The target was the DUF6265 domain-containing protein from Flavobacterium.

Target sequence: MKSHKLPLVIALVLACLASCKNNSSEKKFDKLEKLNWLVGNWEQKLPDGTLKETWTKQNDSTFSGDSYFITPKDTVHFESIKLTQRAEELTYNATVVGQNNDEPVQFKLTSDADNTFAFENPAHDYPQKITYKKINGTSLVATISGKQQGKPTSESYAMTKK

Starting minibinder sequence: MIDEETKEIFRRKARELKRKLEEKGIDLEDVRGFGLLLRMKDGSKRILPFNREALEDEESFPKAFFSVSYTEEEVEENLKKAEDFEIVVMPYER

This is the structural model for those sequences.
């Protein structure tokens, strides 16, 4: 019964494969999809203003991030980020205003265990590592770290989803 | 390449910020990060984060421990394009 329908199943499977290519794009971007929780608006209130980081799904393979410092007088955009998956590689491409001639710096995903996503670029001056840790559905800690002029250095940003 | 006047402005603003924090009962050791909020000559705004160490030793401005992720050269280049600046608190919570 099953094997005799194989020619029609092959034709249907080929049609399903053509149709499933759109559905397979979800499997195709499995590393980025683990970060669906990141999409939204995150903030950290500070004495002189608010640090805001906004993440949007640009398309199936790319999330866009933007970081702002907000005061009563000013809204200062200081960083844009692209999270992009191509094949099995997820990259974090950061452009910081007034740094690196305004050119992006690329970090590659090296770990996504335990709700902790680590991106690394060992050749970068500083940082060499960026980590996003999901604490819960409304709380994350972002950490930059590495050697800064030979000195181990780390800075963390605790953010709450709004 | 930063002139002495700009260094002195930074030092004065750093002392003013430190005194303000003391008056509010905020221990400088509990504030990990700061920002140099630049008003650029073209009307745009930029913020350059820096670590507490640069505020504790303001004579070393704009040397390397000023910068979280900016080089001394990058700080100098941004300051050349700036009209003025303020020092703001950007703490990283433990």
């Amino acid at each position: 019964m099953k094997s005799h329908k194989l020619p029609l199943v092959i034709a249907l499977v080929l049609a399903c494969l053509a149709s499933c290519k759109n559905n397979s794009s979800e499997k195709k971007f499995d590393k980025l999809e683990k970060l669906n929780w990141l999409v939204g608006n995150w903030e950290q209130k500070l004495p002189d203003g608010t640090l805001k980081e906004t993440w949007t799904k640009q398309n199936d393979s790319t999330f866009s991030g933007d970081s702002y410092f907000i005061t009563p007088k000013d809204t200062v955009h200081f960083e844009s980020i692209k999270l992009t998956q191509r094949a099995e590689e997820l990259t974090y491409n950061a452009t910081v205003v007034g740094q690196n001639n305004d050119e992006p710096v690329q970090f590659k995903l090296t770990s996504d265990a335990d709700n902790t996503f680590a991106f690394e670029n060992p050749a970068h001056d500083y940082p060499q590592k960026i980590t996003y840790k999901k604490i819960n559905g409304t709380s994350l800690v972002a950490t930059i770290s590495g050697k800064q002029q030979g000195k181990p250095t780390s800075e963390s940003y605790a953010m709450t989803k709004k | 390449m930063i002139d002495e006047e700009t260094k002195e402005i930074f030092r004065r603003k750093a002392r003013e910020l430190k005194r303000k924090l003391e008056e509010k009962g905020i221990d400088l050791e509990d504030v990990r990060g700061f920002g140099l909020l630049l008003r650029m000559k073209d009307g745009s705004k930029r913020i350059l984060p820096f670590n507490r160490e640069a505020l504790e030793d303001e004579e070393s401005f704009p040397k390397a421990f000023f910068s979280v992720s900016y080089t001394e050269e990058e700080v100098e280049e941004n300051l050349k394009k700036a009209e003025d600046f303020e020092i703001v608190v950007m703490p990283y919570e433990r």

All structures and binding outcomes here were predicted from computer models, not measured.

The first mutant combined R46I and S67D. In the starting design, the initial template, R46 lay against target V97 and the backbone of S67 hydrogen-bonded to target Q148. In terms of predicted binding, the pair was a step backward. The mutant could not be placed reliably on the target, so the cause stayed unclear.

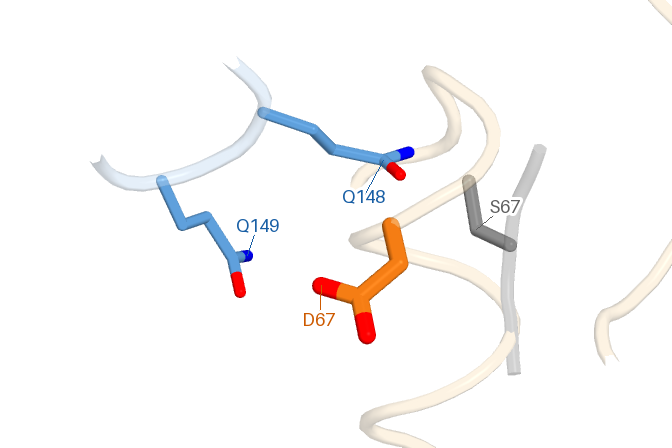
S67D laid onto the template's pose, with the old side chain gray, the new one orange, and target Q148 and Q149 blue. Dashes in these pictures mark polar contacts in a single prediction; a bond that most other predictions lack is treated as absent in the text.

L37W came with E74M. L37 had grazed target D74 and V76, while E74 had rested on target Q99 and hydrogen-bonded to the N100 backbone. As a result of these replacements, much predicted affinity was lost. No dependable pose emerged. Methionine cannot reproduce glutamate's hydrogen bond and tryptophan may have been too bulky, so either could have contributed.

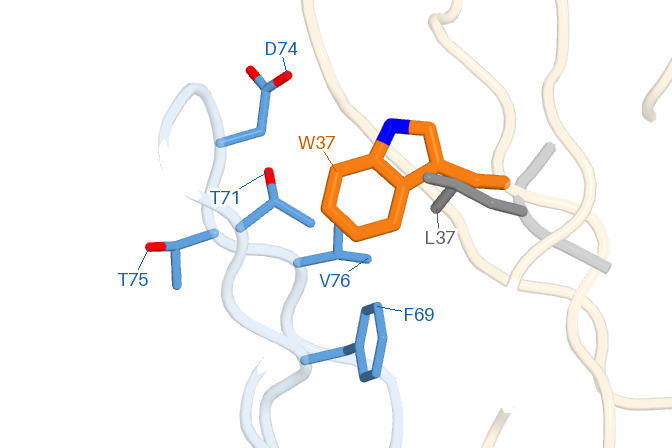
L37W beside target F69, D74 and V76.

L37A shortened the same lightly engaged leucine, and N78D altered a helix residue hydrogen-bonded to the backbone of target G98. Together they presumably made the binder far inferior to the template in modelled binding. Its placement was uncertain, though aspartate's inability to donate a hydrogen bond was one possible cause.

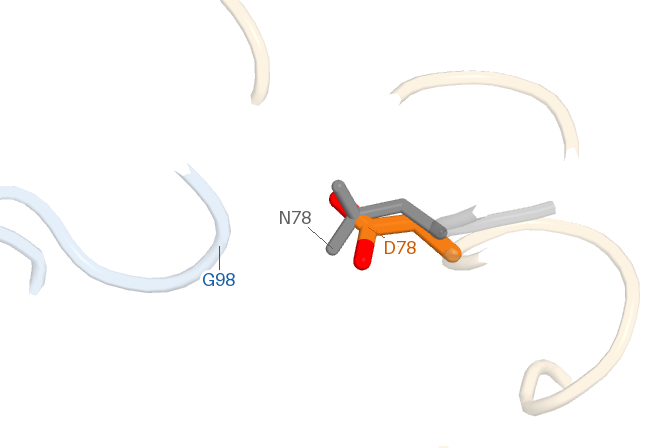
N78D laid onto the template's pose near target G98.

I47A and V89R changed two strands. I47 had contacted target F69, V76 and F78, while V89 had touched target P47 and bonded through its backbone to D48. The mutant was predicted to bind worse. It gave no trustworthy pose, but trimming one hydrophobic side chain and charging another plausibly weakened nonpolar packing.

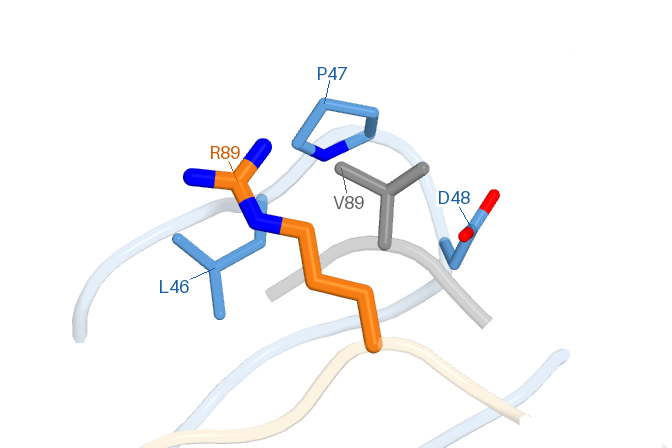
V89R near target L46, P47 and D48.

R46L alone replaced the arginine lying against target V97. In terms of computed binding, it was neither a gain nor a loss, and it was not kept. Leucine still touched V97, suggesting that this contact needed no charge. Elsewhere, contacts gained with target P47 and D74 may have offset those lost with F78, G98 and Q148.

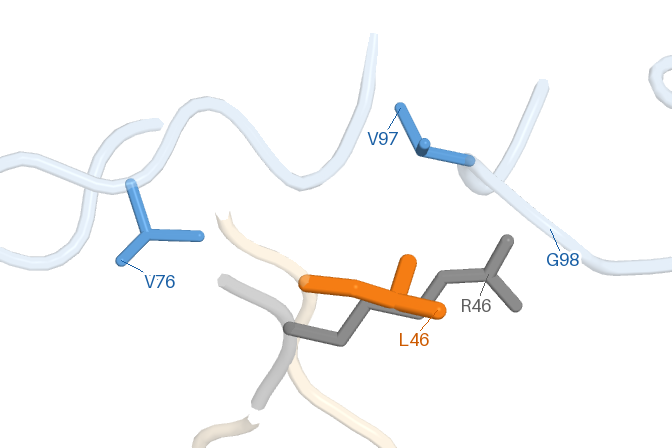
R46L beside target V76, V97 and G98.

Y70F was paired with M90L. Y70 had covered target V96, G98 and Q99 and hydrogen-bonded to the V97 backbone, and M90 had met target L46 and F69. As a result of the pair, predicted affinity was gained, and this mutant became the template. F70 kept the packing without the hydrogen bond, while L90 also reached target L51. Binder I26 and V68 gained contacts with target P47 and I144, respectively. A closer hydrophobic fit was the likely reason, although neither replacement was tested alone.

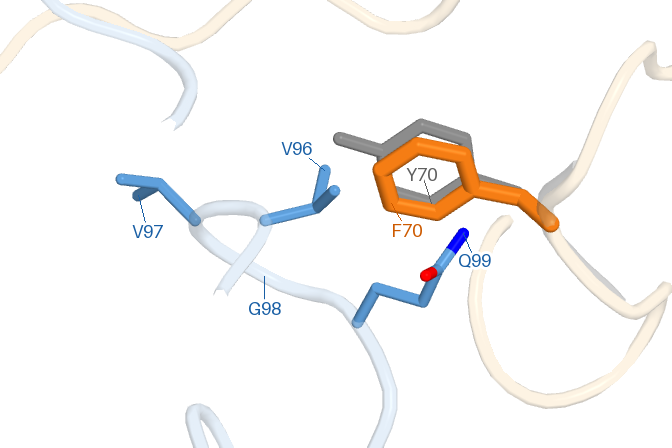
Y70F against target V96, V97, G98 and Q99.

L37I returned to the leucine that skimmed target D74 and V76. It left the binder on par with the template in predicted binding and was set aside. I37 reached target F69, but the pose shifted and the I26 contact with target P47, among others, disappeared. Gains and losses apparently balanced.

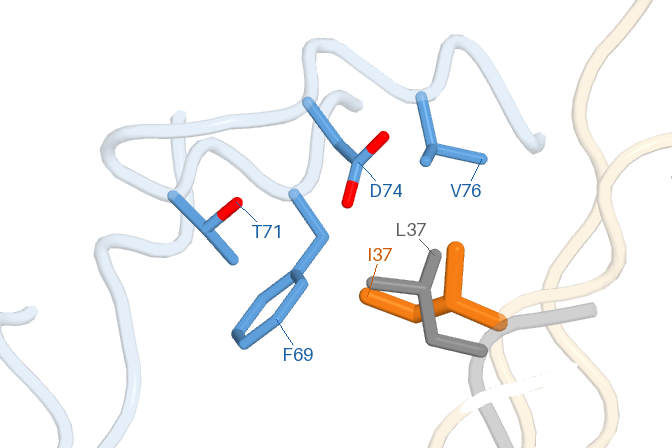
L37I near target F69, D74 and V76.

T71A and V89I replaced a threonine that brushed target D125 and the valine engaging target P47 and D48. The mutant was expected to bind worse. A71 made no lasting contact, and I89 kept the backbone bond to D48 but no longer touched P47. Binder I26 also left P47, so poorer packing around that proline may have mattered.

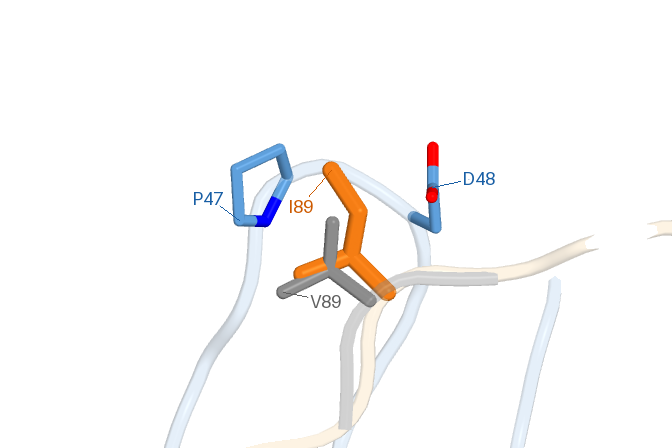
V89I beside target P47 and D48.

I26L and S69L followed. I26 had leaned on target P47, and S69 had bonded to target Q99 through both backbone and side chain. In terms of modelled binding, this was a step back from the template. L26 lost steady contact, while L69 kept the backbone bond and traded the other for packing against target P127. Losing P47 was a plausible cause, but the two effects could not be separated.

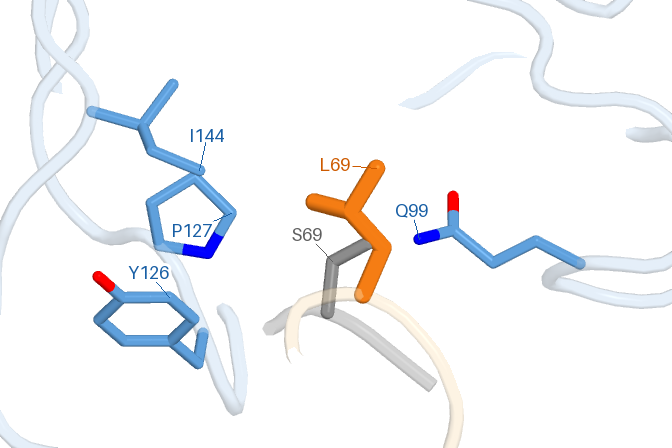
S69L among target Q99, Y126, P127 and I144.

N78E and P91Y altered the asparagine bonded to target G98 and a proline resting on target Y157. As a result, predicted affinity fell sharply. E78 only grazed G98, and Y91 lay against target S156 and Y157 in a shifted pose. The lost hydrogen bond, the bulky ring, or both may have unsettled the interface.

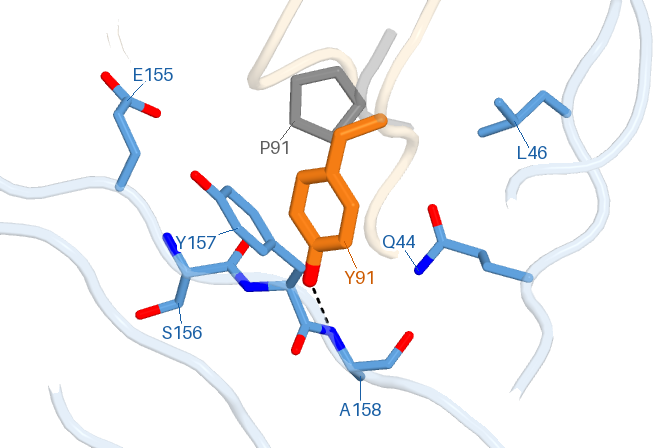
P91Y near target E155, S156 and Y157.

F70K and L90Y replaced the ring covering target V96, G98 and Q99 and the leucine contacting target L46, L51 and F69. In predicted binding, they made the binder far inferior to the template. No reliable pose was found. Lysine was probably a poor substitute for a flat nonpolar ring, and tyrosine may have crowded the leucine's site.

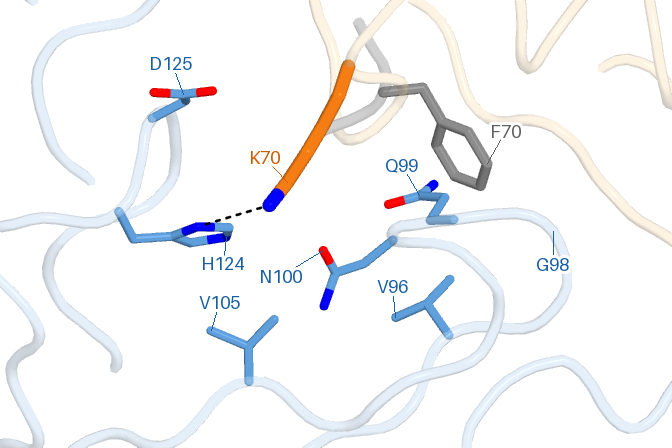
F70K near target V96, G98 and Q99.

L17K came with S67G. L17 had scarcely reached target D48, and S67 had made a backbone hydrogen bond to target Q148. This mutant was predicted to bind better and became the template. K17 formed a salt bridge with D48, and G67 kept the backbone bond, which needs no side chain. The new charge pair was a reasonable explanation, although glycine's flexibility could also have helped.

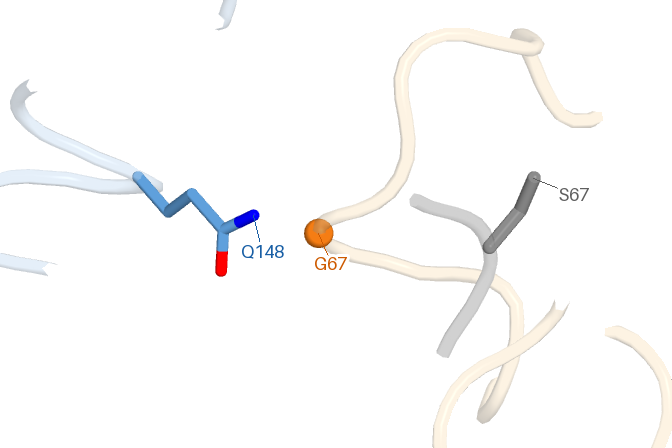
S67G beside target Q148, with the old binder laid onto the new pose.

V88I enlarged a strand residue touching target D48 and F69. In terms of expected binding, it was neither an advance nor a setback, and valine stayed. Isoleucine met the same partners, so its extra carbon apparently added little.

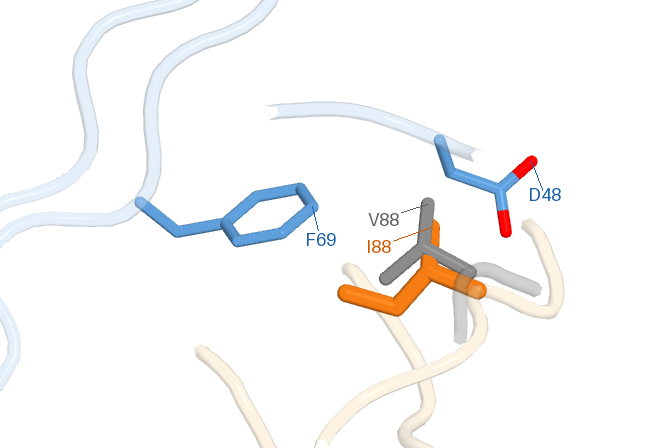
V88I against target D48 and F69.

S69M replaced the serine whose backbone and hydroxyl both bonded to target Q99. As a result, computed affinity was gained, and the replacement was carried forward. M69 retained only the backbone bond, so its own contacts did not explain the gain. The benefit may have been indirect, since binder L37 now packed against target D74, binder R39 formed a salt bridge with that aspartate, and binder R46 reached target G98.

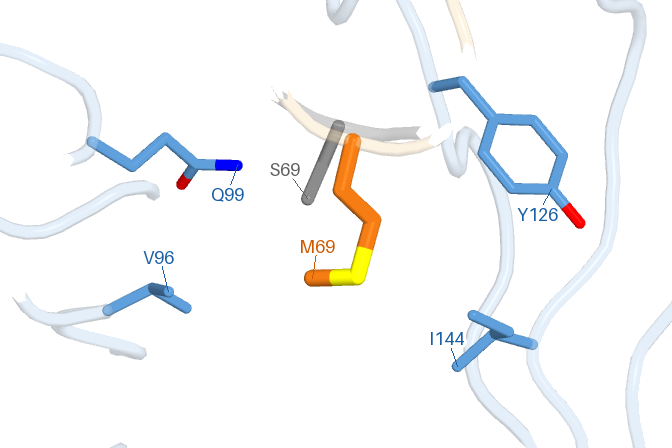
S69M among target V96, Q99, Y126 and I144.

G33Q was combined with P91N. G33 had no stable contact, and P91 in this template touched target L46. The pair presumably made the binder superior in modelled binding, and it became the template. Q33 lay against target E155 and hydrogen-bonded to Y157. N91 bonded to target Q44, E155 and the S156 backbone, and rested on Y157. Both amides seemed to suit the polar groups on these strands, though their shares of the gain were unknown.

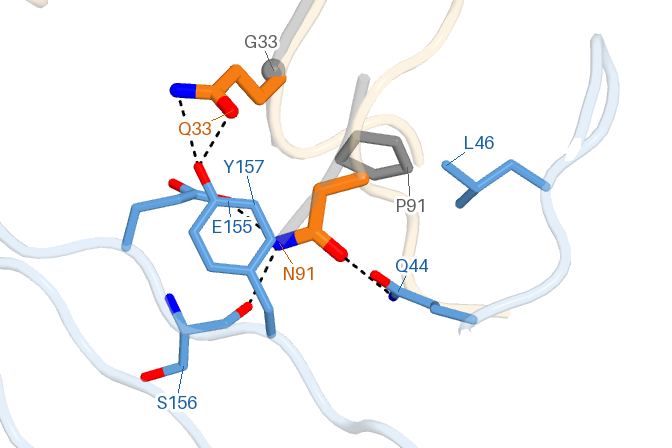
P91N and G33Q with target Q44, E155, S156 and Y157.

F66W and M69G changed loop residues whose backbones bonded to target Q149 and Q99, respectively. The mutant was predicted to bind no differently and was not adopted. W66 only brushed target Q148 and Q149, while G69 preserved the bond to Q99. That bond evidently tolerated very different side chains, although opposing effects of the two replacements could not be excluded.

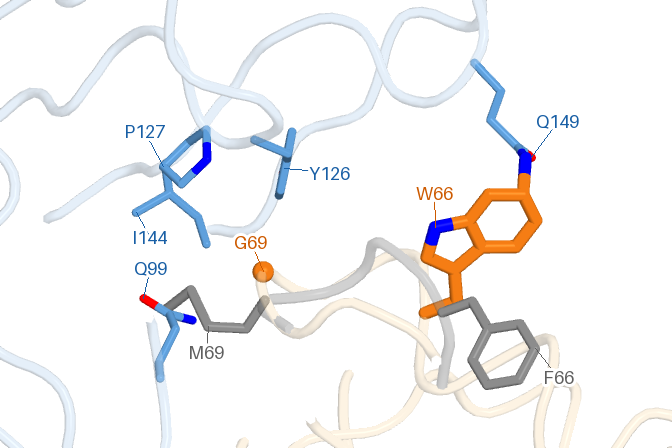
M69G and F66W near target Q99, P127 and Q149.

The best design therefore carried L17K, G33Q, S67G, S69M, Y70F, M90L and P91N. It was predicted to bind far better than the starting design, with a confidently modelled interface.

Final sequence: MIDEETKEIFRRKAREKKRKLEEKGIDLEDVRQFGLLLRMKDGSKRILPFNREALEDEESFPKAFFGVMFTEEEVEENLKKAEDFEIVVLNYER

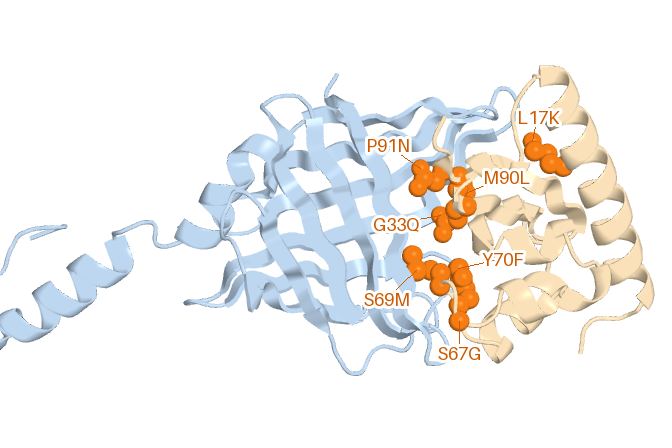
The final complex, with the target pale blue, the binder pale orange, and side chains differing from the start as orange spheres.

Overall, the predictions favored aliphatic side chains at binder positions 47, 88 and 90 around target F69, binder I26 and V89 against target P47, and an aromatic ring at binder position 70 over target V96, G98 and Q99. Around this packing, they favored positive residues facing the target's aspartates (K17 for D48, R39 and K45 for D74) and amides at binder positions 33 and 91 beside target E155 and Y157. Binder E74, N78 and the backbone at position 69, where methionine improved on serine, held the target's G98 to N100 loop through hydrogen bonds.

The predictions disfavored mutants that put a charge at binder position 70 or 89, placed tyrosine at 90 or 91, shrank I47, greatly resized L37, loosened the packing on target P47, or replaced binder E74 or N78. Each of these cautions came from paired replacements, so none was established for a single residue.